# Tuning a minibinder against a bacterial HEPN domain-containing protein

Target sequence: MSMPSEALSNLAKIGKIKAEPMNRAEVDRMLVMARKRLEDASFLQISQEGRFTSAYNAIHAAALAAIRWHGYRSENRYIVFQSLGNTLDWPANKWRVLDAAHQKRNLAEYEGFLEIEESTIAELQRLANELIADVEKLVTSS

Starting binder: ETPAERAERRQAEEAREFRRFKGTPAELRALYLELGDAYDDVDEEALGEDGPKDRDNKVFRKLMRELAAQFRRMARAVRN

Predicted starting complex, target first:
């Protein structure tokens, strides 16, 4: 696949994402925010719930930045992570982890409680860093 | 309805479903136990040839087990 714009264009035609002109300053700000949230996830003085939320928010901001770089906008979180195959050529085994983290965040909001292992938070931090780095590479490669 | 439209509708419904469930306490408890079982039942064969050894697949399975545990906790907390 060397035509991410075609796959994204098809998603826009069926109403899953919206065309919106790319703005480099906006994408840069989203990546700065993603990095800050990832740093927050390393701050051990806050709860595991806070660190998970920070890692998740870093992931989400980076995934949105990738869509915005391609000239689209999404308000649908399920599409944001699933689209990483098209925006960054991420394999399903990686973005599916992010989709599972999304489900976990939603359940934690409903329950008011998060059941998570420390090692899971660490793995999400690793994936957040990989994702942010890949988006940074995408935006600088042209 | 296209698959994409179905997914969008499902996301909106999921956001609401975690707020309310319309049924008896016994029905809600059974639903949470079923969801817990579903999250535990990850088909490793569907993960592909390197599936069990892949680091990201291991994280996915861990998340599934954590989701299963949380649903089972919710089932135990349902009041009659």
């Amino acid at each position: 696949m060397s035509m991410p714009s075609e796959a994204l264009s098809n998603l826009a035609k069926i109403g899953k994402i919206k065309a919106e002109p790319m703005n480099r300053a906006e994408v840069d700000r989203m990546l700065v925010m993603a990095r800050k949230r990832l740093e927050d996830a390393s701050f051990l003085q806050i709860s595991q719930e806070g660190r998970f939320t920070s890692a998740y928010n870093a992931i989400h901001a980076a995934a949105l930045a990738a869509i915005r770089w391609h000239g689209y906008r999404s308000e649908n979180r399920y599409i944001v992570f699933q689209s990483l195959g098209n925006t960054l050529d991420w394999p399903a085994n990686k973005w599916r982890v992010l989709d599972a983290a999304h489900q976990k965040r939603n359940l934690a909001e409903y329950e008011g409680f998060l059941e998570i292992e420390e090692s899971t938070i660490a793995e999400l931090q690793r994936l957040a860093n990989e994702l942010i780095a890949d988006v940074e590479k995408l935006v600088t490669s042209s | 309805e296209t698959p994409a439209e179905r997914a969008e509708r499902r996301q909106a419904e999921e956001a609401r479903e975690f707020r309310r469930f319309k049924g008896t306490p016994a029905e809600l408890r059974a639903l949470y136990l079923e969801l817990g079982d579903a999250y535990d039942d990850v088909d490793e064969e569907a993960l592909g040839e390197d599936g069990p050894k892949d680091r990201d697949n291991k994280v996915f399975r861990k998340l599934m087990r954590e989701l299963a545990a949380q649903f089972r906790r919710m089932a135990r907390a349902v009041r009659n």

Every structure and binding effect described here is predicted by computation, not measured.

## Round 1

Q: The starting binder is the first working design. What does R55W, in its helix 3, do?

A: Predicted affinity falls sharply, and the mutation is dropped. Binder Arg55 forms a salt bridge with target Glu123 and lies against Arg126 despite their like charges. With tryptophan, the binder cannot be placed reliably, perhaps because a bulky, neutral ring cannot replace that bridge.

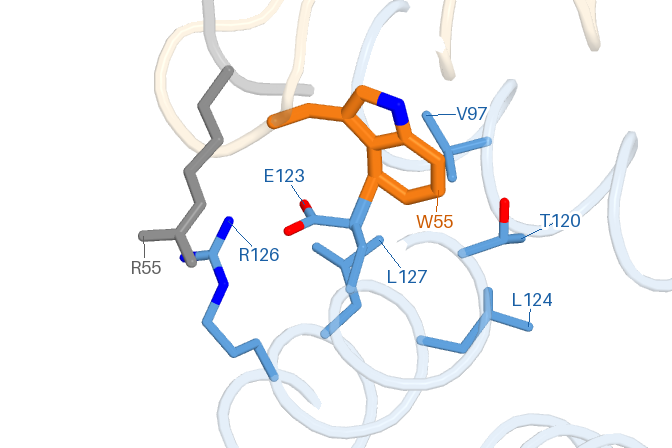
R55W near target Glu123 and Arg126, with the old side chain gray, the new one orange and target residues blue. The close-ups each come from a single predicted structure, whose polar contacts are dashed; the description keeps to bonds found in a majority of the models.

## Round 2

Q: What about proline at the same position, R55P?

A: Again predicted affinity falls steeply, so Arg55 stays. No trustworthy complex emerges. Proline cannot pair with target Glu123, and its ring constrains the backbone; either could contribute.

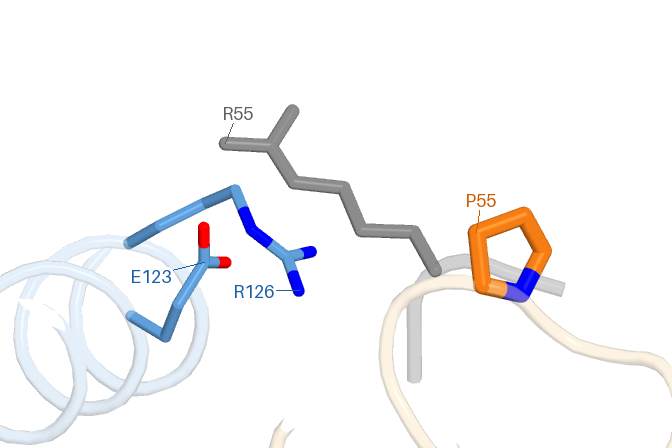
R55P overlaid on the working design, beside target Glu123 and Arg126.

## Round 3

Q: How does L47W/N57S, spanning helices 2 and 3, fare?

A: It brings a large fall in predicted affinity and is discarded. Binder Leu47 grazes target Arg96, and binder Asn57 hydrogen-bonds to it. The variant's placement is uncertain. Tryptophan might crowd the site, or serine might be too short for the bond, but the effects cannot be separated.

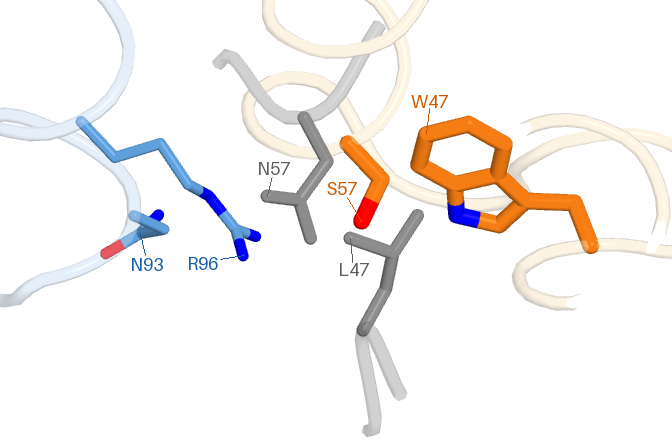
L47W/N57S overlaid on the working design, near target Asn93 and Arg96.

## Round 4

Q: What happens when E66D shortens an acid in helix 3?

A: Predicted affinity holds about level, and Glu66 is retained. Glutamate forms a salt bridge with target Lys104, touches Ile116, and hydrogen-bonds to Thr120 and the Glu117 backbone. Aspartate only brushes Lys104, and the binder shifts. Less repulsion from target Glu117, or new packing between binder Tyr39 and target Gln103, may offset the losses.

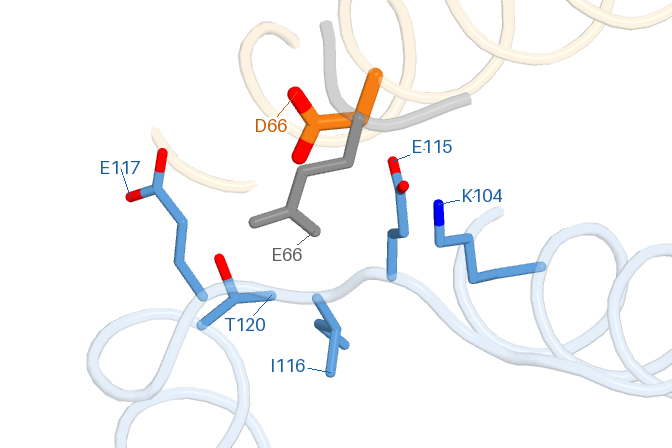
E66D among target Lys104, Ile116, Glu117 and Thr120.

## Round 5

Q: A4L enlarges a side chain in helix 1. What follows?

A: Predicted affinity rises, and A4L joins the working design. Alanine touches target Lys16, whereas leucine rests against target Arg96. Its larger nonpolar surface probably suits the hydrocarbon stretch of that arginine.

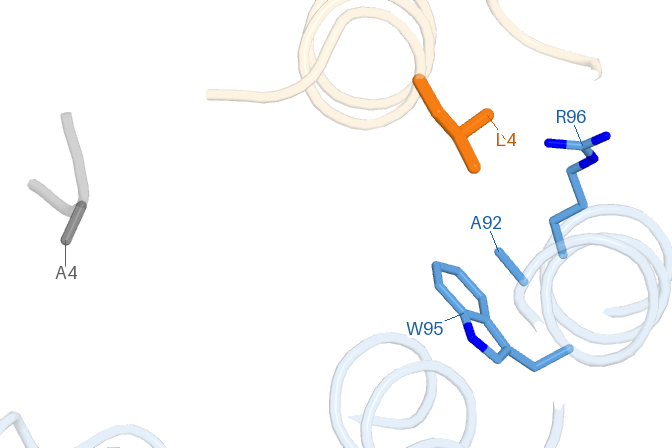
A4L near target Ala92, Trp95 and Arg96, with the earlier binder overlaid on the variant.

## Round 6

Q: What is the effect of L4R/K62T, in helices 1 and 3?

A: Predicted affinity hardly moves, and neither mutation is kept. Binder Arg4 loses leucine's contact with target Arg96. Binder Lys62 lies against target Glu117 and Thr120 and hydrogen-bonds to Ser119, while threonine only skims the first two. New contacts, including binder Phe18 with target Leu107, may compensate.

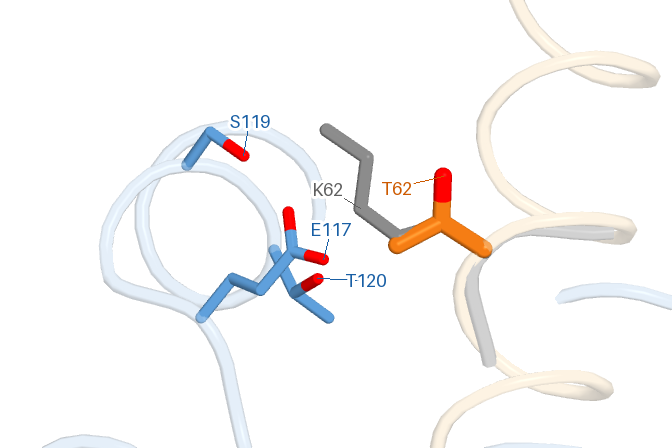
K62T beside target Glu117, Ser119 and Thr120.

## Round 7

Q: How does a long, flexible methionine, R55M, compare in helix 3?

A: Predicted affinity falls far, leaving Arg55 in place. The complex is no longer modelled with confidence. Methionine, tryptophan and proline all lack a positive charge, which suggests that the salt bridge to target Glu123 matters.

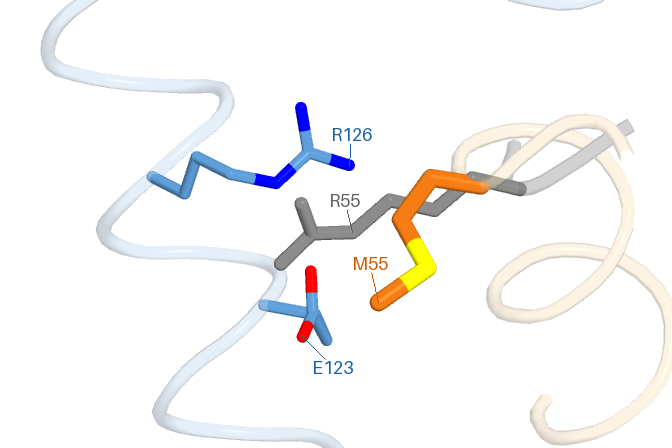
R55M with target Glu123 and Arg126.

## Round 8

Q: What comes of G48A/Q70A, placing alanines in helices 2 and 3?

A: Predicted affinity rises greatly, and both are carried forward. Binder position 48 has no lasting target contact before or after. Binder Gln70 touches target Leu107 and hydrogen-bonds to Glu111 and the Phe113 backbone, while alanine scarcely reaches Leu107 and Glu111.

Elsewhere, binder Arg73 gains a salt bridge to target Glu111 and binder Glu8 settles against target Arg96, though binder Glu66 loses some contacts. Replacing glycine may steady helix 2, and removing glutamine may free Glu111 for its new partner. Neither mutation can be credited alone.

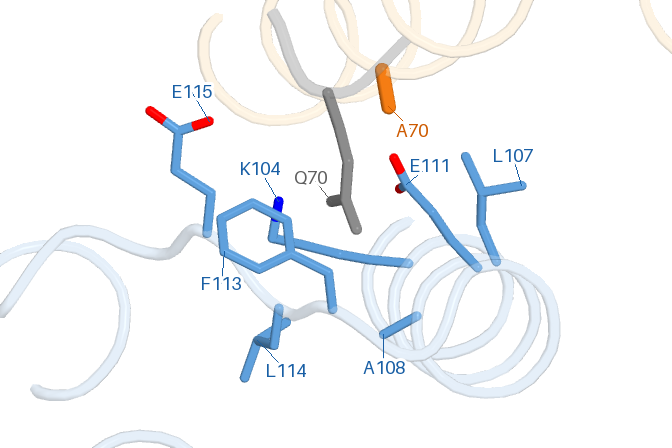
Q70A near target Leu107, Glu111 and Phe113.

## Round 9

Q: D50I trades an acid in helix 2 for a nonpolar residue. What is the result?

A: There is a steep fall in predicted affinity, so Asp50 remains. Aspartate only grazes target Asn93, too little to explain why the variant has no dependable placement. Isoleucine may be poorly suited to these polar surroundings.

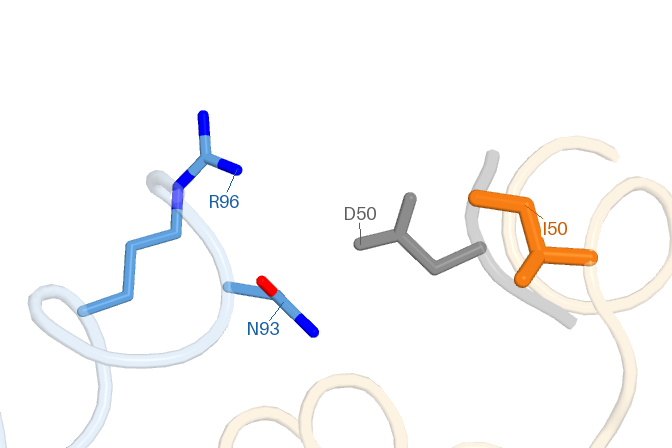
D50I overlaid on the working design, near target Asn93 and Arg96.

## Round 10

Q: What does exchanging rings with F71H do in helix 3?

A: Predicted affinity falls heavily, and Phe71 is kept. Both rings lie against target Leu107, but the smaller, more polar histidine is probably a poorer partner for leucine. Binder Glu8 also loses its salt bridge to target Arg96, while binder Asn57 gains a hydrogen bond there.

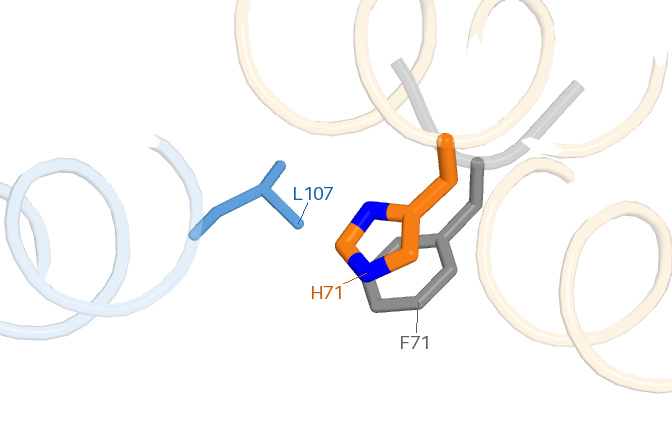
F71H beside target Leu107.

## Round 11

Q: How does the binder respond to E45A in helix 2?

A: Its predicted affinity rises, and the working design takes on E45A. Neither residue contacts the target consistently, so contacts do not explain this. Alanine may favor the helix or ease repulsion in an acidic stretch of the binder.

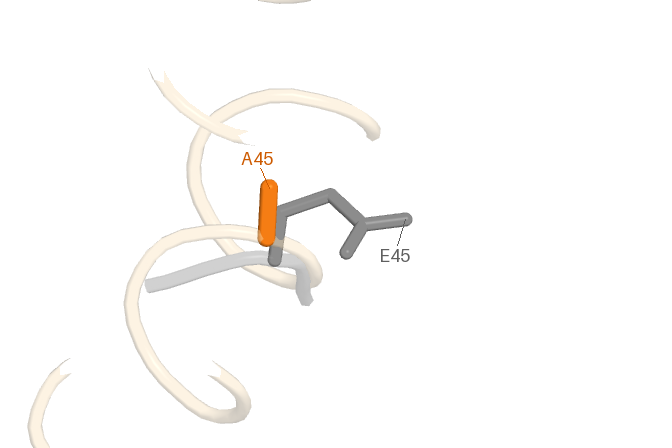
E45A, with no target residue close enough to draw.

## Round 12

Q: What if D56N turns an acid in helix 3 into an amide?

A: Predicted affinity is essentially unchanged, and Asp56 stays. Aspartate touches target Lys94 and forms a salt bridge with Arg126. Asparagine keeps the Lys94 contact, adds one with target Asn93 and hydrogen-bonds to Arg126, which seems to make up for the missing charge.

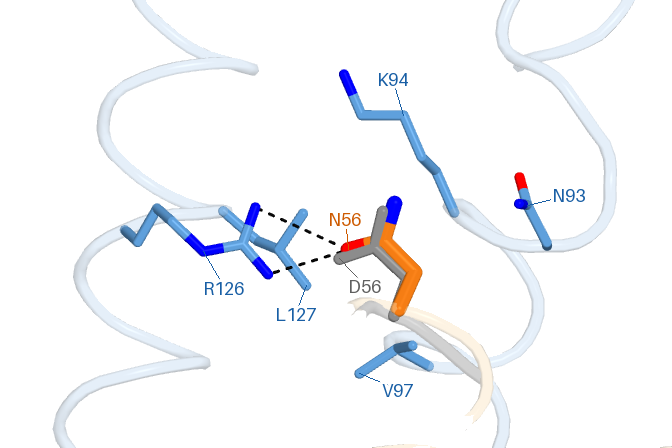
D56N among target Asn93, Lys94 and Arg126.

## Round 13

Q: Where does A70T, in helix 3, lead?

A: It leaves predicted affinity about the same and is not adopted. Threonine sits against target Leu107, which alanine only brushes, but binder Leu67 loses its own contact with that leucine. The two changes may cancel.

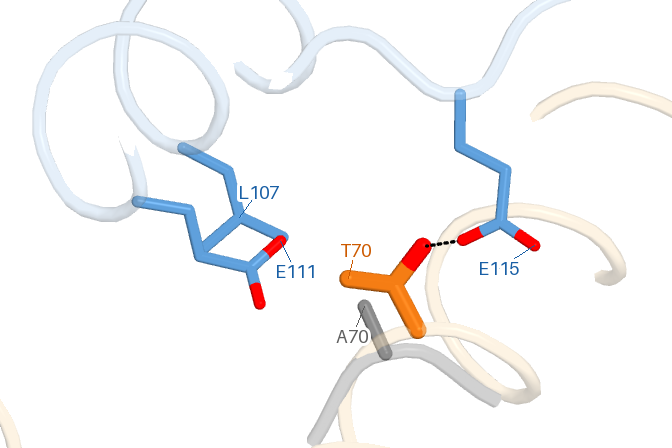
A70T near target Leu107, Glu111 and Glu115.

## Round 14

Q: What does the smaller side chain of L67V do in helix 3?

A: Predicted affinity falls, so Leu67 remains. Leucine spans target Gln103, Lys104 and Leu107, whereas valine reaches only Leu107. Binder Arg73 also slips off target Phe113. Nonpolar character alone appears insufficient without leucine's reach.

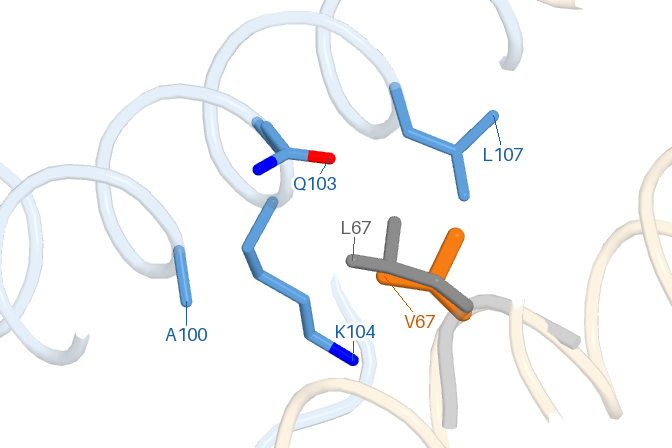
L67V with target Gln103, Lys104 and Leu107.

## Round 15

Q: How does L63K, adding a positive charge to helix 3, turn out?

A: The fall in predicted affinity is large, and the mutation is set aside. Binder Leu63 nestles against target Ala100, Lys104 and Thr120. With lysine, no reliable arrangement is found, plausibly because its charge would be partly buried beside the positive Lys104.

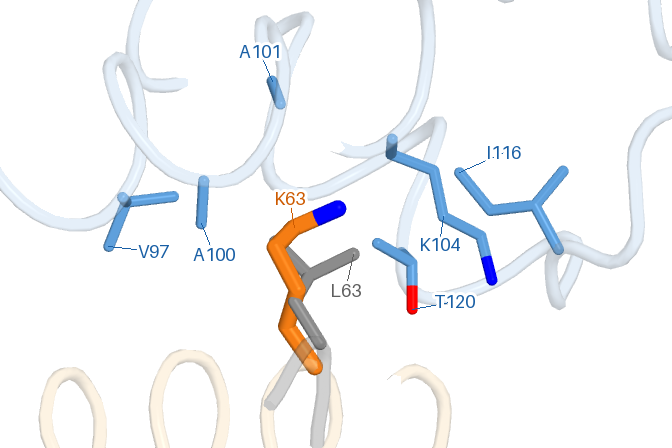
L63K overlaid on the working design, among target Ala100, Lys104 and Thr120.

## Round 16

Q: What does histidine, D50H, do in helix 2?

A: Predicted affinity stays roughly steady, and Asp50 is retained. Histidine grazes target Asn93, as aspartate does, and also Arg96, while binder Arg73 loses contact with target Phe113. Taken with D50I, this suggests that polarity or shape matters more here than negative charge.

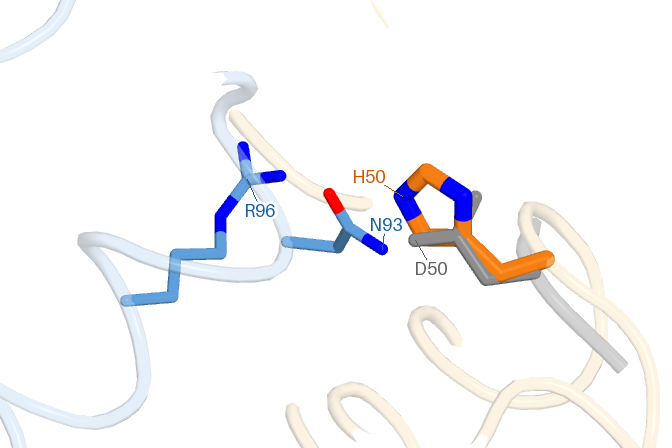
D50H near target Asn93 and Arg96.

## What this target wants from a binder

The best variant carries A4L/E45A/G48A/Q70A, and its predicted affinity is far above that of the starting binder.

Final binder: ETPLERAERRQAEEAREFRRFKGTPAELRALYLELGDAYDDVDEAALAEDGPKDRDNKVFRKLMRELAAAFRRMARAVRN

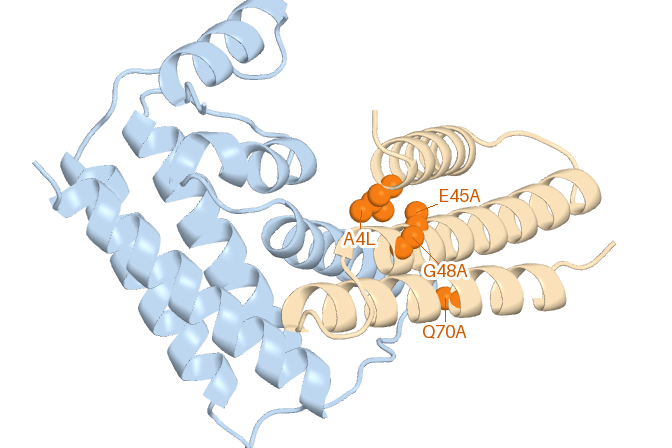
The final complex, with the target pale blue, the binder pale orange and side chains that differ from the start as orange spheres.

The predictions favor an interface carried by binder helix 3. Its nonpolar face does best with Leu63 against target Ala100, Lys104 and Thr120, Leu67 across target Gln103, Lys104 and Leu107, and Phe71 on target Leu107. Binder Val59, Phe60, Met64 and Met74 extend this face, though no round varies them.

Around that face, the predictions favor binder Arg55 paired with target Glu123, and the best variant also pairs binder Arg73 with target Glu111 and Glu115. Binder positions 56, 62 and 66 tolerate the polar replacements tried, the one at 62 only as part of a pair. Leucine at binder position 4 against target Arg96, alanine at binder position 45, and alanines at 48 and 70 together are also favored.

In the binder, the predictions argue against removing the charge at 55, adding one at 63, shortening 67, making the ring at 71 polar, placing isoleucine at 50, or introducing L47W/N57S.